Q: A phenylalanine on a strand, with other nonpolar side chains and an acidic loop nearby, marks this site on Ubiquitin-related modifier 1 homolog from Cucujiformia. The binder is a nanobody, and both chains are numbered sequentially.

The target sequence: MKVNCEYGGGCDLLFGTKQETYELPSSSTAWTVGELLLWLAEKHLKTTQENFLQGDSVRPGILVMINEMDWELLDTTNYVLKENDTVIFFSTLHGG

The starting nanobody: EVQLVESGGGTVQPGGSLRLSCEVSGTIRRILIDGWDRQAPGKQRELVATIDSRGGTNYADSVKGRFAISRDKDKNTVYLEMNNLKPEDTAVYYCDVLVRSAVTNDVGMSWGQGTQVTVSS

What kind of evidence is there?

A: All structures and binding effects here come from computational prediction, not from laboratory measurement. The starting nanobody has no reliably predicted position on the target.

Q: What is the expected outcome of D52→L, in the binder's CDR2?

A: Binding is likely impaired relative to the start. Leucine replaces a charge with a nonpolar branch, but neither version docks convincingly, so no contact explains the difference.

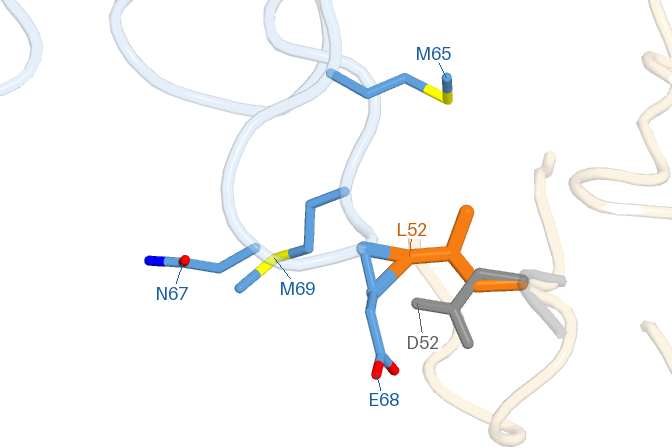
D52→L near target M65, N67, E68 and M69, with the old binder laid onto the new pose, the old side chain gray, the new one orange and target residues blue. Only one of the repeated predictions is pictured each time, with dashes for its possible hydrogen bonds; the description keeps to bonds found in a majority of the models.

Q: Is S53→A, also in CDR2, positive, negative or null for predicted affinity?

A: Positive, most likely, and it is carried forward. A credible complex now appears, with A53 grazing the target's loop residue E68. Dropping the hydroxyl may let CDR2 settle against that loop, though there is no dependable serine pose for comparison.

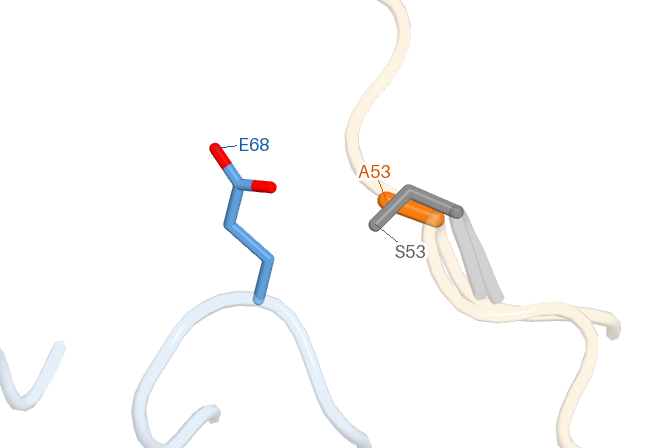
S53→A beside target E68.

Q: How does T50→P, at the start of CDR2, affect computed affinity?

A: It decreases sharply. T50 only brushes target D70, yet with proline the docking becomes uncertain. Proline lacks a backbone NH and may distort the strand that supports CDR2.

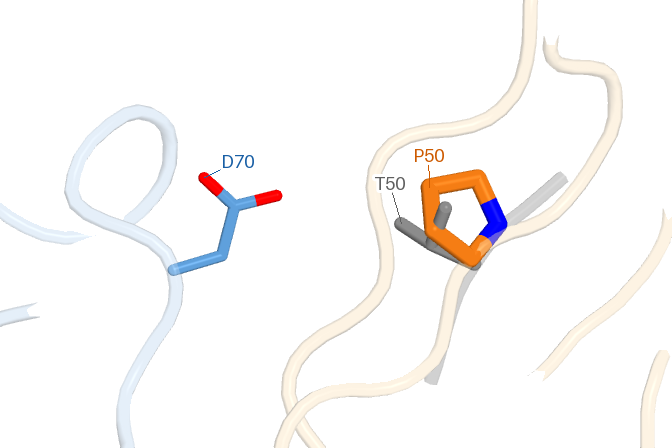
T50→P near target D70, with the variant laid onto the earlier design's pose.

Q: True or false: R54→F in CDR2 would outperform the best design so far.

A: False, it is predicted to underperform. R54 hydrogen-bonds to the backbone of target N67 and rests against M69, while the variant has no trustworthy placement. Phenylalanine could suit a methionine neighbor, but it cannot donate that hydrogen bond, which may be the cost.

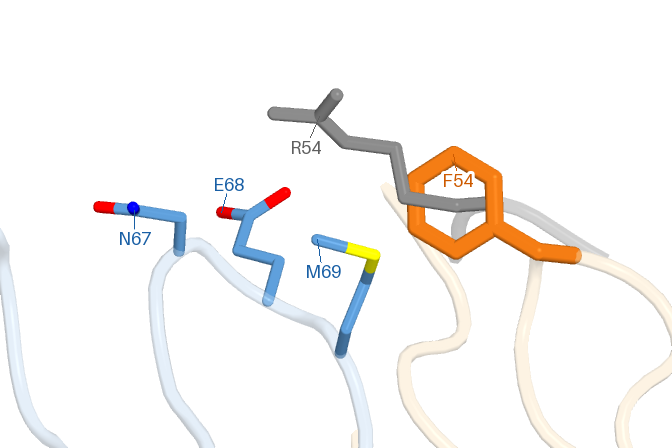
R54→F with target N67, E68 and M69.

Q: Does L32→G in CDR1 reduce predicted affinity?

A: Yes, by a lot. L32 lies against target M65 and E68, and with glycine the binding mode is unresolved. Removing the side chain probably leaves a gap and loosens the loop.

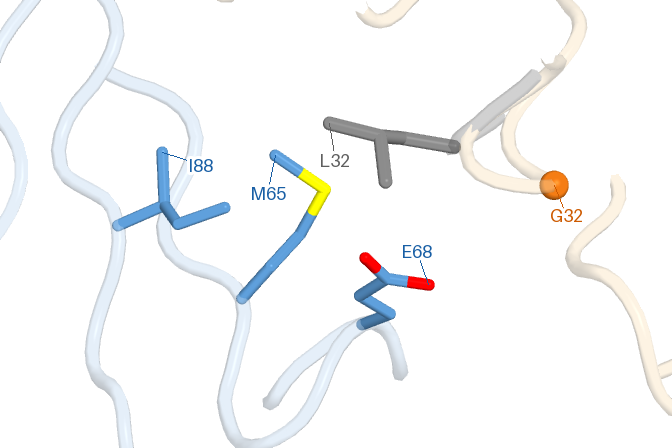
L32→G with target M65, E68 and I88.

Q: Is modelled binding gained or reduced with N58→R, at the end of CDR2?

A: Gained, by a wide margin, and R58 stays. Asparagine hardly reaches target D70 and E72. Arginine forms a salt bridge with D70 and lies along the helical residues E72 and L73, although the binder's framework R45 loses contact with target H94. A long, positive side chain appears well matched to this acidic patch.

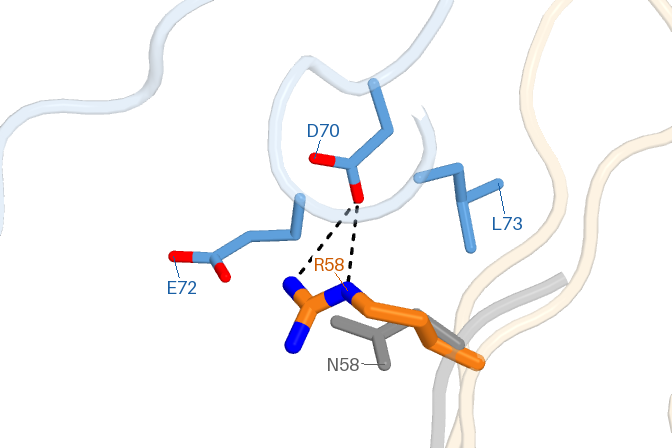
N58→R with target D70, E72 and L73.

Q: What is expected of R100→D in CDR3?

A: Binding is likely much impaired relative to the best design so far. R100 makes a salt bridge with E6 on a target strand, and the aspartate variant finds no convincing position. Reversing the charge presumably turns attraction into repulsion.

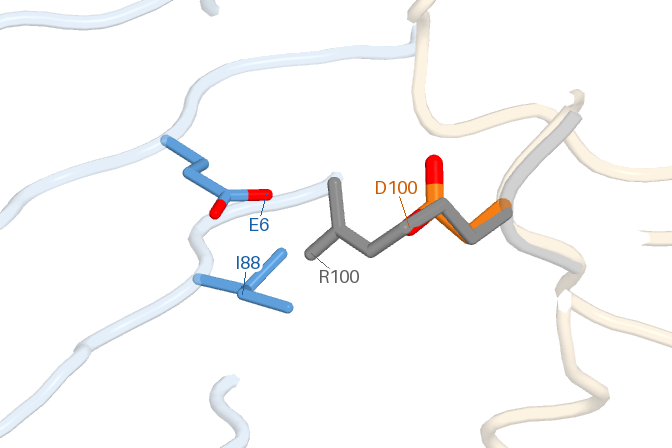
R100→D with target E6 and I88.

Q: How does L32→W/L98→Y/V107→P/G108→W, spanning CDR1 and CDR3, rate for predicted affinity?

A: Strongly negative, most likely. Beforehand, L32 meets target E68, L98 meets F90, V107 covers I88 and F90, and G108 skims F90. Afterward, the complex cannot be placed reliably. Three larger aromatic side chains may crowd the interface, but no single substitution can be blamed.

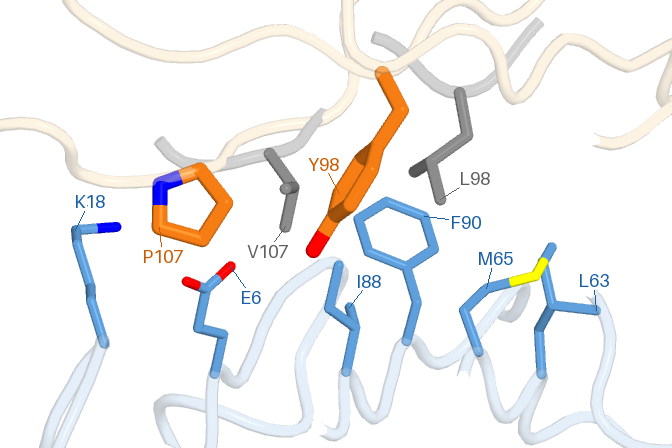
The V107→P and L98→Y substitutions with target E6, K18, L63, M65, I88 and F90.

Q: What does G108→S in CDR3 do to computed affinity?

A: It has no discernible effect, so glycine remains for now. Serine skims target F90 just as glycine does, and the binder's R45 regains contact with target H94 without evident benefit. There seems to be room for a small side chain here.

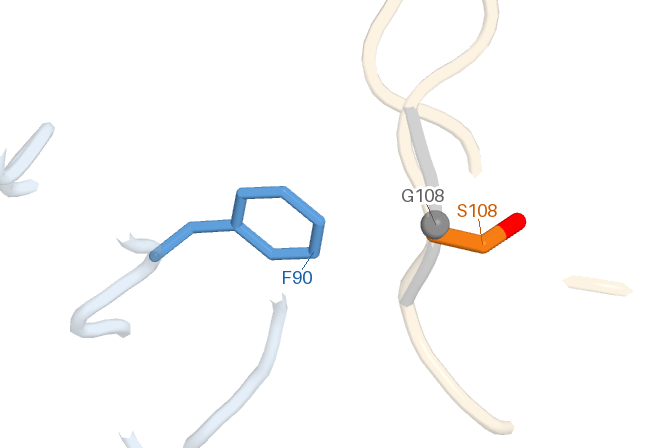
G108→S beside target F90.

Q: True or false: L32→G/T50→S/D52→R/R58→I, across CDR1 and CDR2, would beat the best design so far.

A: False, it is predicted to fall far short, with no dependable docking. The old L32 contacts target E68, T50 brushes D70, and R58 pairs with D70 while lying along E72 and L73. D52 nestles against M69 and D70 and hydrogen-bonds to the D70 backbone. L32→G is already damaging alone in an earlier design, and isoleucine cannot form a salt bridge, but the individual costs are inseparable.

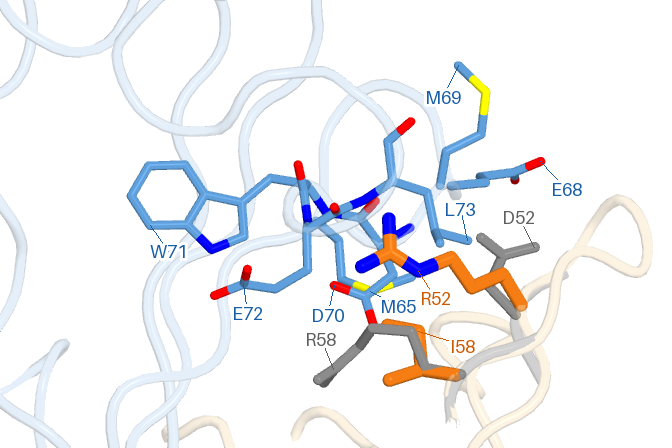
D52→R and R58→I near target M65 and E68 through L73, with the variant laid onto the earlier design's pose.

Q: Does R58→K in CDR2 lower predicted affinity?

A: Yes, it does. Lysine keeps the salt bridge to target D70 and the contact with E72, but gives up L73. A backbone hydrogen bond between binder A53 and target E68 also disappears. Charge alone seems insufficient, and arginine's longer reach and flat tip probably add useful packing.

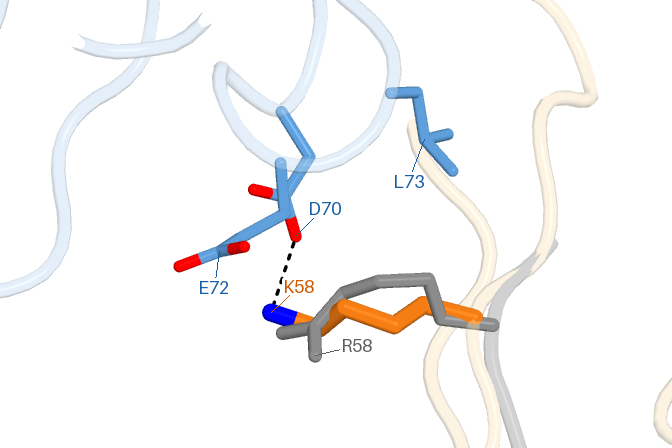
R58→K with target D70, E72 and L73.

Q: Is modelled binding gained or reduced with G56→I in CDR2?

A: Greatly reduced. G56 sits just within reach of target L73, and the isoleucine variant lacks a credible pose. A branched side chain may not fit, or the turn may need backbone angles that glycine adopts more easily.

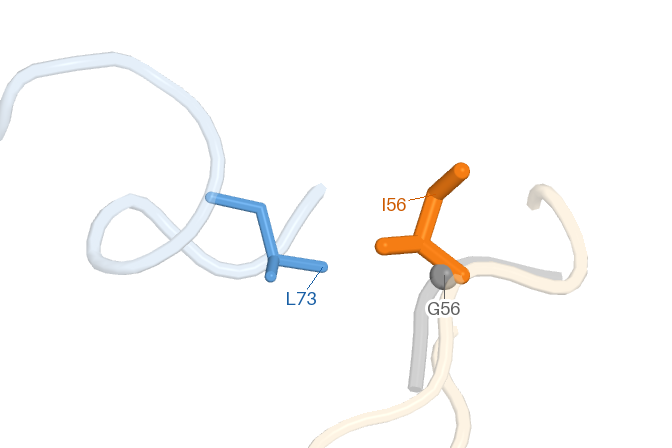
G56→I near target L73, with the variant laid onto the earlier design's pose.

Q: What is the expected outcome of I33→Y/G108→S, in CDR1 and CDR3?

A: Binding is likely improved, and both are kept. I33 contacts target M65 and D70, whereas Y33 lies against L63 and M65. Position 108 still only skims F90. Since G108→S alone changes little in the same design, tyrosine is the probable contributor, perhaps because its ring better covers those nonpolar strand residues.

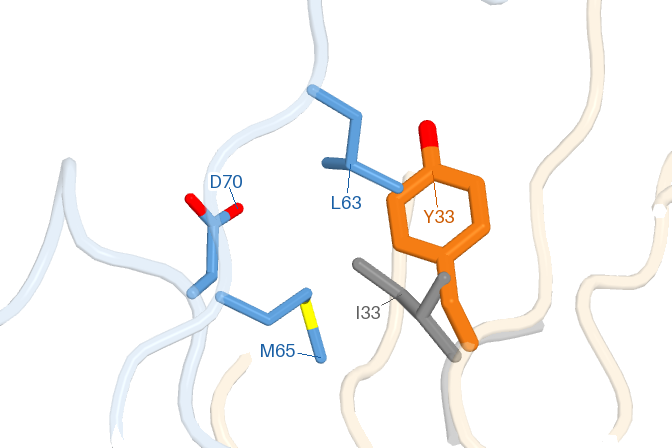
I33→Y with target L63, M65 and D70.

Q: Is V103→A/V107→P in CDR3 positive, negative or null for predicted affinity?

A: Null, most likely, and the pair is not adopted. Position 103 makes no lasting contact as either residue, and proline covers target I88 and F90 as valine does. Binder R54 loses its packing against target E68. Either compact, nonpolar side chain seems adequate at 107.

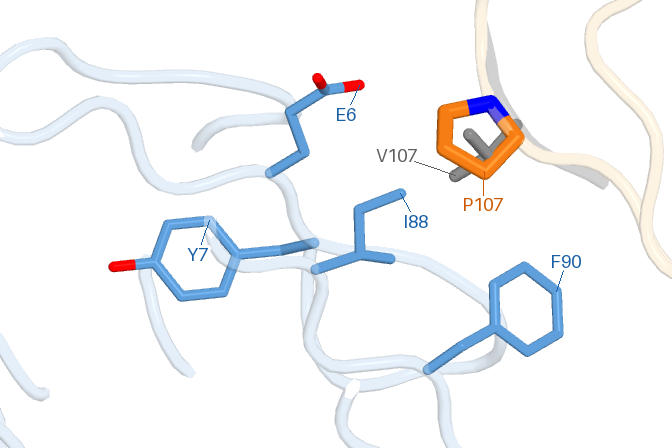
V107→P with target E6, Y7, I88 and F90.

Q: How does D34→A/S101→I/N105→G/V107→P, in CDR1 and CDR3, affect computed affinity?

A: It increases, and all four go forward. Positions 34, 101 and 105 have no consistent target contact before or after, while P107 keeps valine's contact with target F90 but not I88. Target E68 changes partners, gaining a salt bridge to binder R100 while losing its packing with R30 and both packing and a salt bridge with R54. The loops may be reshaped, but no one substitution can take the credit.

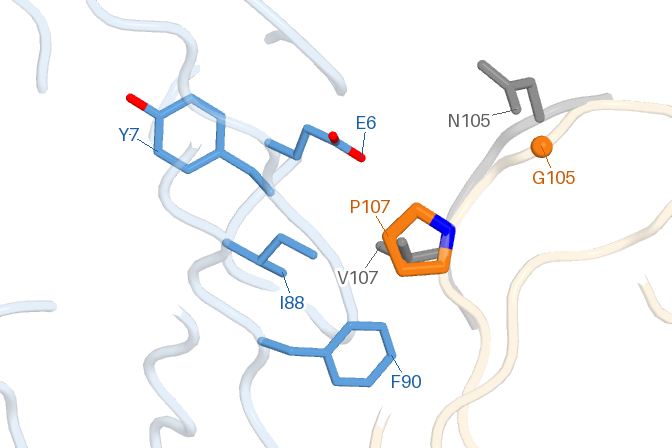
V107→P and N105→G with target E6, Y7, I88 and F90.

Q: True or false: D52→N/L98→I, in CDR2 and CDR3, would outperform the best design so far.

A: False, it is predicted to do far worse, and its placement becomes unreliable. D52 fits against target M69 and D70 with a hydrogen bond to the D70 backbone, and L98 presses on F90. Asparagine alters charge and hydrogen bonding, while isoleucine moves the branch point. Either or both could matter, modest as they look.

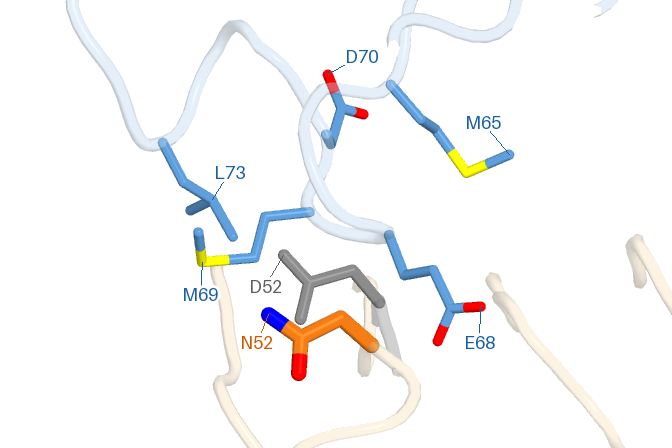
D52→N with target M65, E68, M69, D70 and L73.

Q: Does V99→F in CDR3 reduce predicted affinity?

A: No, it raises it, and F99 is retained. Neither residue holds a contact with the target, but binder P107 now reaches target I88. The ring may support CDR3 from within the nanobody, though the contacts do not establish that.

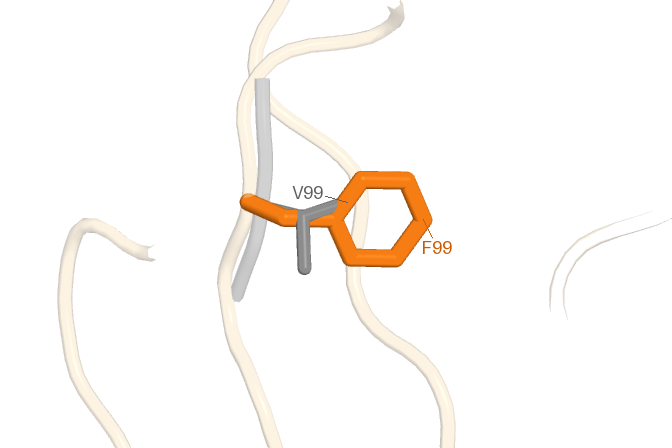
V99→F, with no target residue close enough to be drawn.

Q: Is modelled binding gained or reduced with S108→N in CDR3?

A: Reduced. Both residues merely graze target F90, but the R100 salt bridge to target E68 and the P107 contact with I88 are lost. Binder R30 picks up packing with target E68, and R45 both packs against and hydrogen-bonds to H94, apparently without compensating. Asparagine may nudge CDR3 in a way that glycine and serine do not.

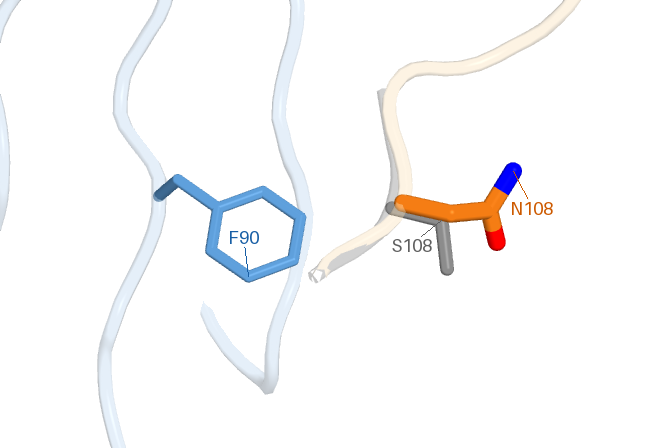
S108→N beside target F90.

Q: What is expected of V103→A alone, in CDR3?

A: Binding is likely comparable to the best design so far, so valine stays. Neither side chain engages the target steadily, which fits a position away from the interface.

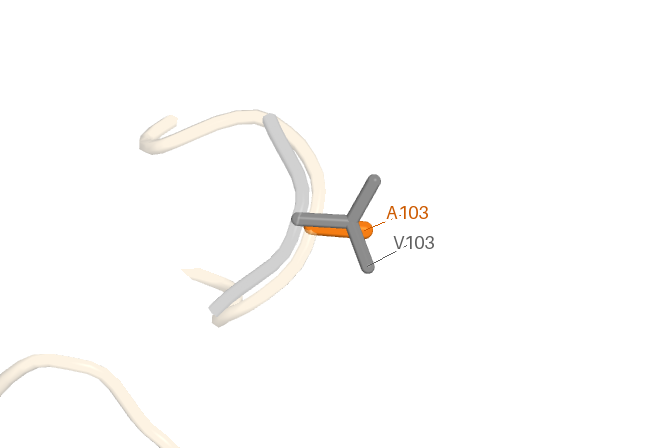
V103→A, with no target residue close enough to be drawn.

Q: Which design is best overall?

A: The one from the V99→F step, carrying I33→Y/D34→A/S53→A/N58→R/V99→F/S101→I/N105→G/V107→P/G108→S. It is predicted to bind far better than the start, with a confidently modelled interface.

Its sequence: EVQLVESGGGTVQPGGSLRLSCEVSGTIRRILYAGWDRQAPGKQRELVATIDARGGTRYADSVKGRFAISRDKDKNTVYLEMNNLKPEDTAVYYCDVLFRIAVTGDPSMSWGQGTQVTVSS

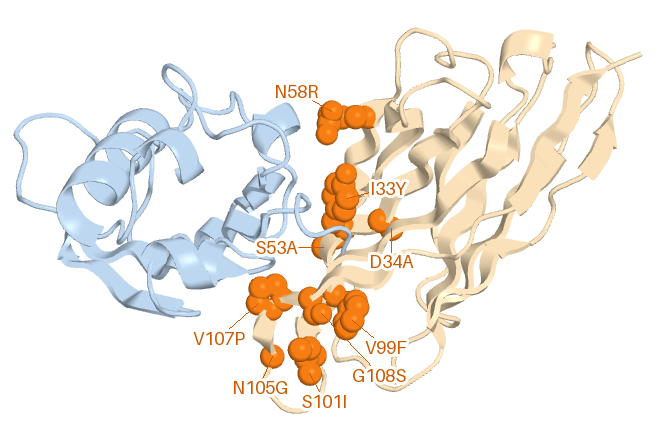
The whole final complex, with the target pale blue, the binder pale orange and side chains that differ from the start as orange spheres.

Q: What does this target want from a binder?

A: The predictions favor positive charge facing its acidic residues. Binder R58 pairs with target D70 and reaches E72 and L73, doing better than lysine or asparagine. R100 pairs with E6 and E68, and R30 with E68.

They also favor nonpolar cover for the target's strands. Binder Y33 lies on L63 and M65, while L98, P107 and M109 gather around F90, with P107 extending to I88 and M109 to T92.

The target's loop appears to want a close fit, with binder L32 against E68, a small A53 bonded backbone to backbone with E68, D52 hydrogen-bonded to the D70 backbone, and R54 against M69. Away from the target, phenylalanine is favored over valine at binder position 99, and 103 accepts valine or alanine.

In the binder, the predictions argue against an acid at 100, glycine at 32, proline at 50, phenylalanine at 54, isoleucine at 56 and asparagine at 108, where glycine or serine serves. They also urge caution with replacing D52 or adding several bulky aromatics at once.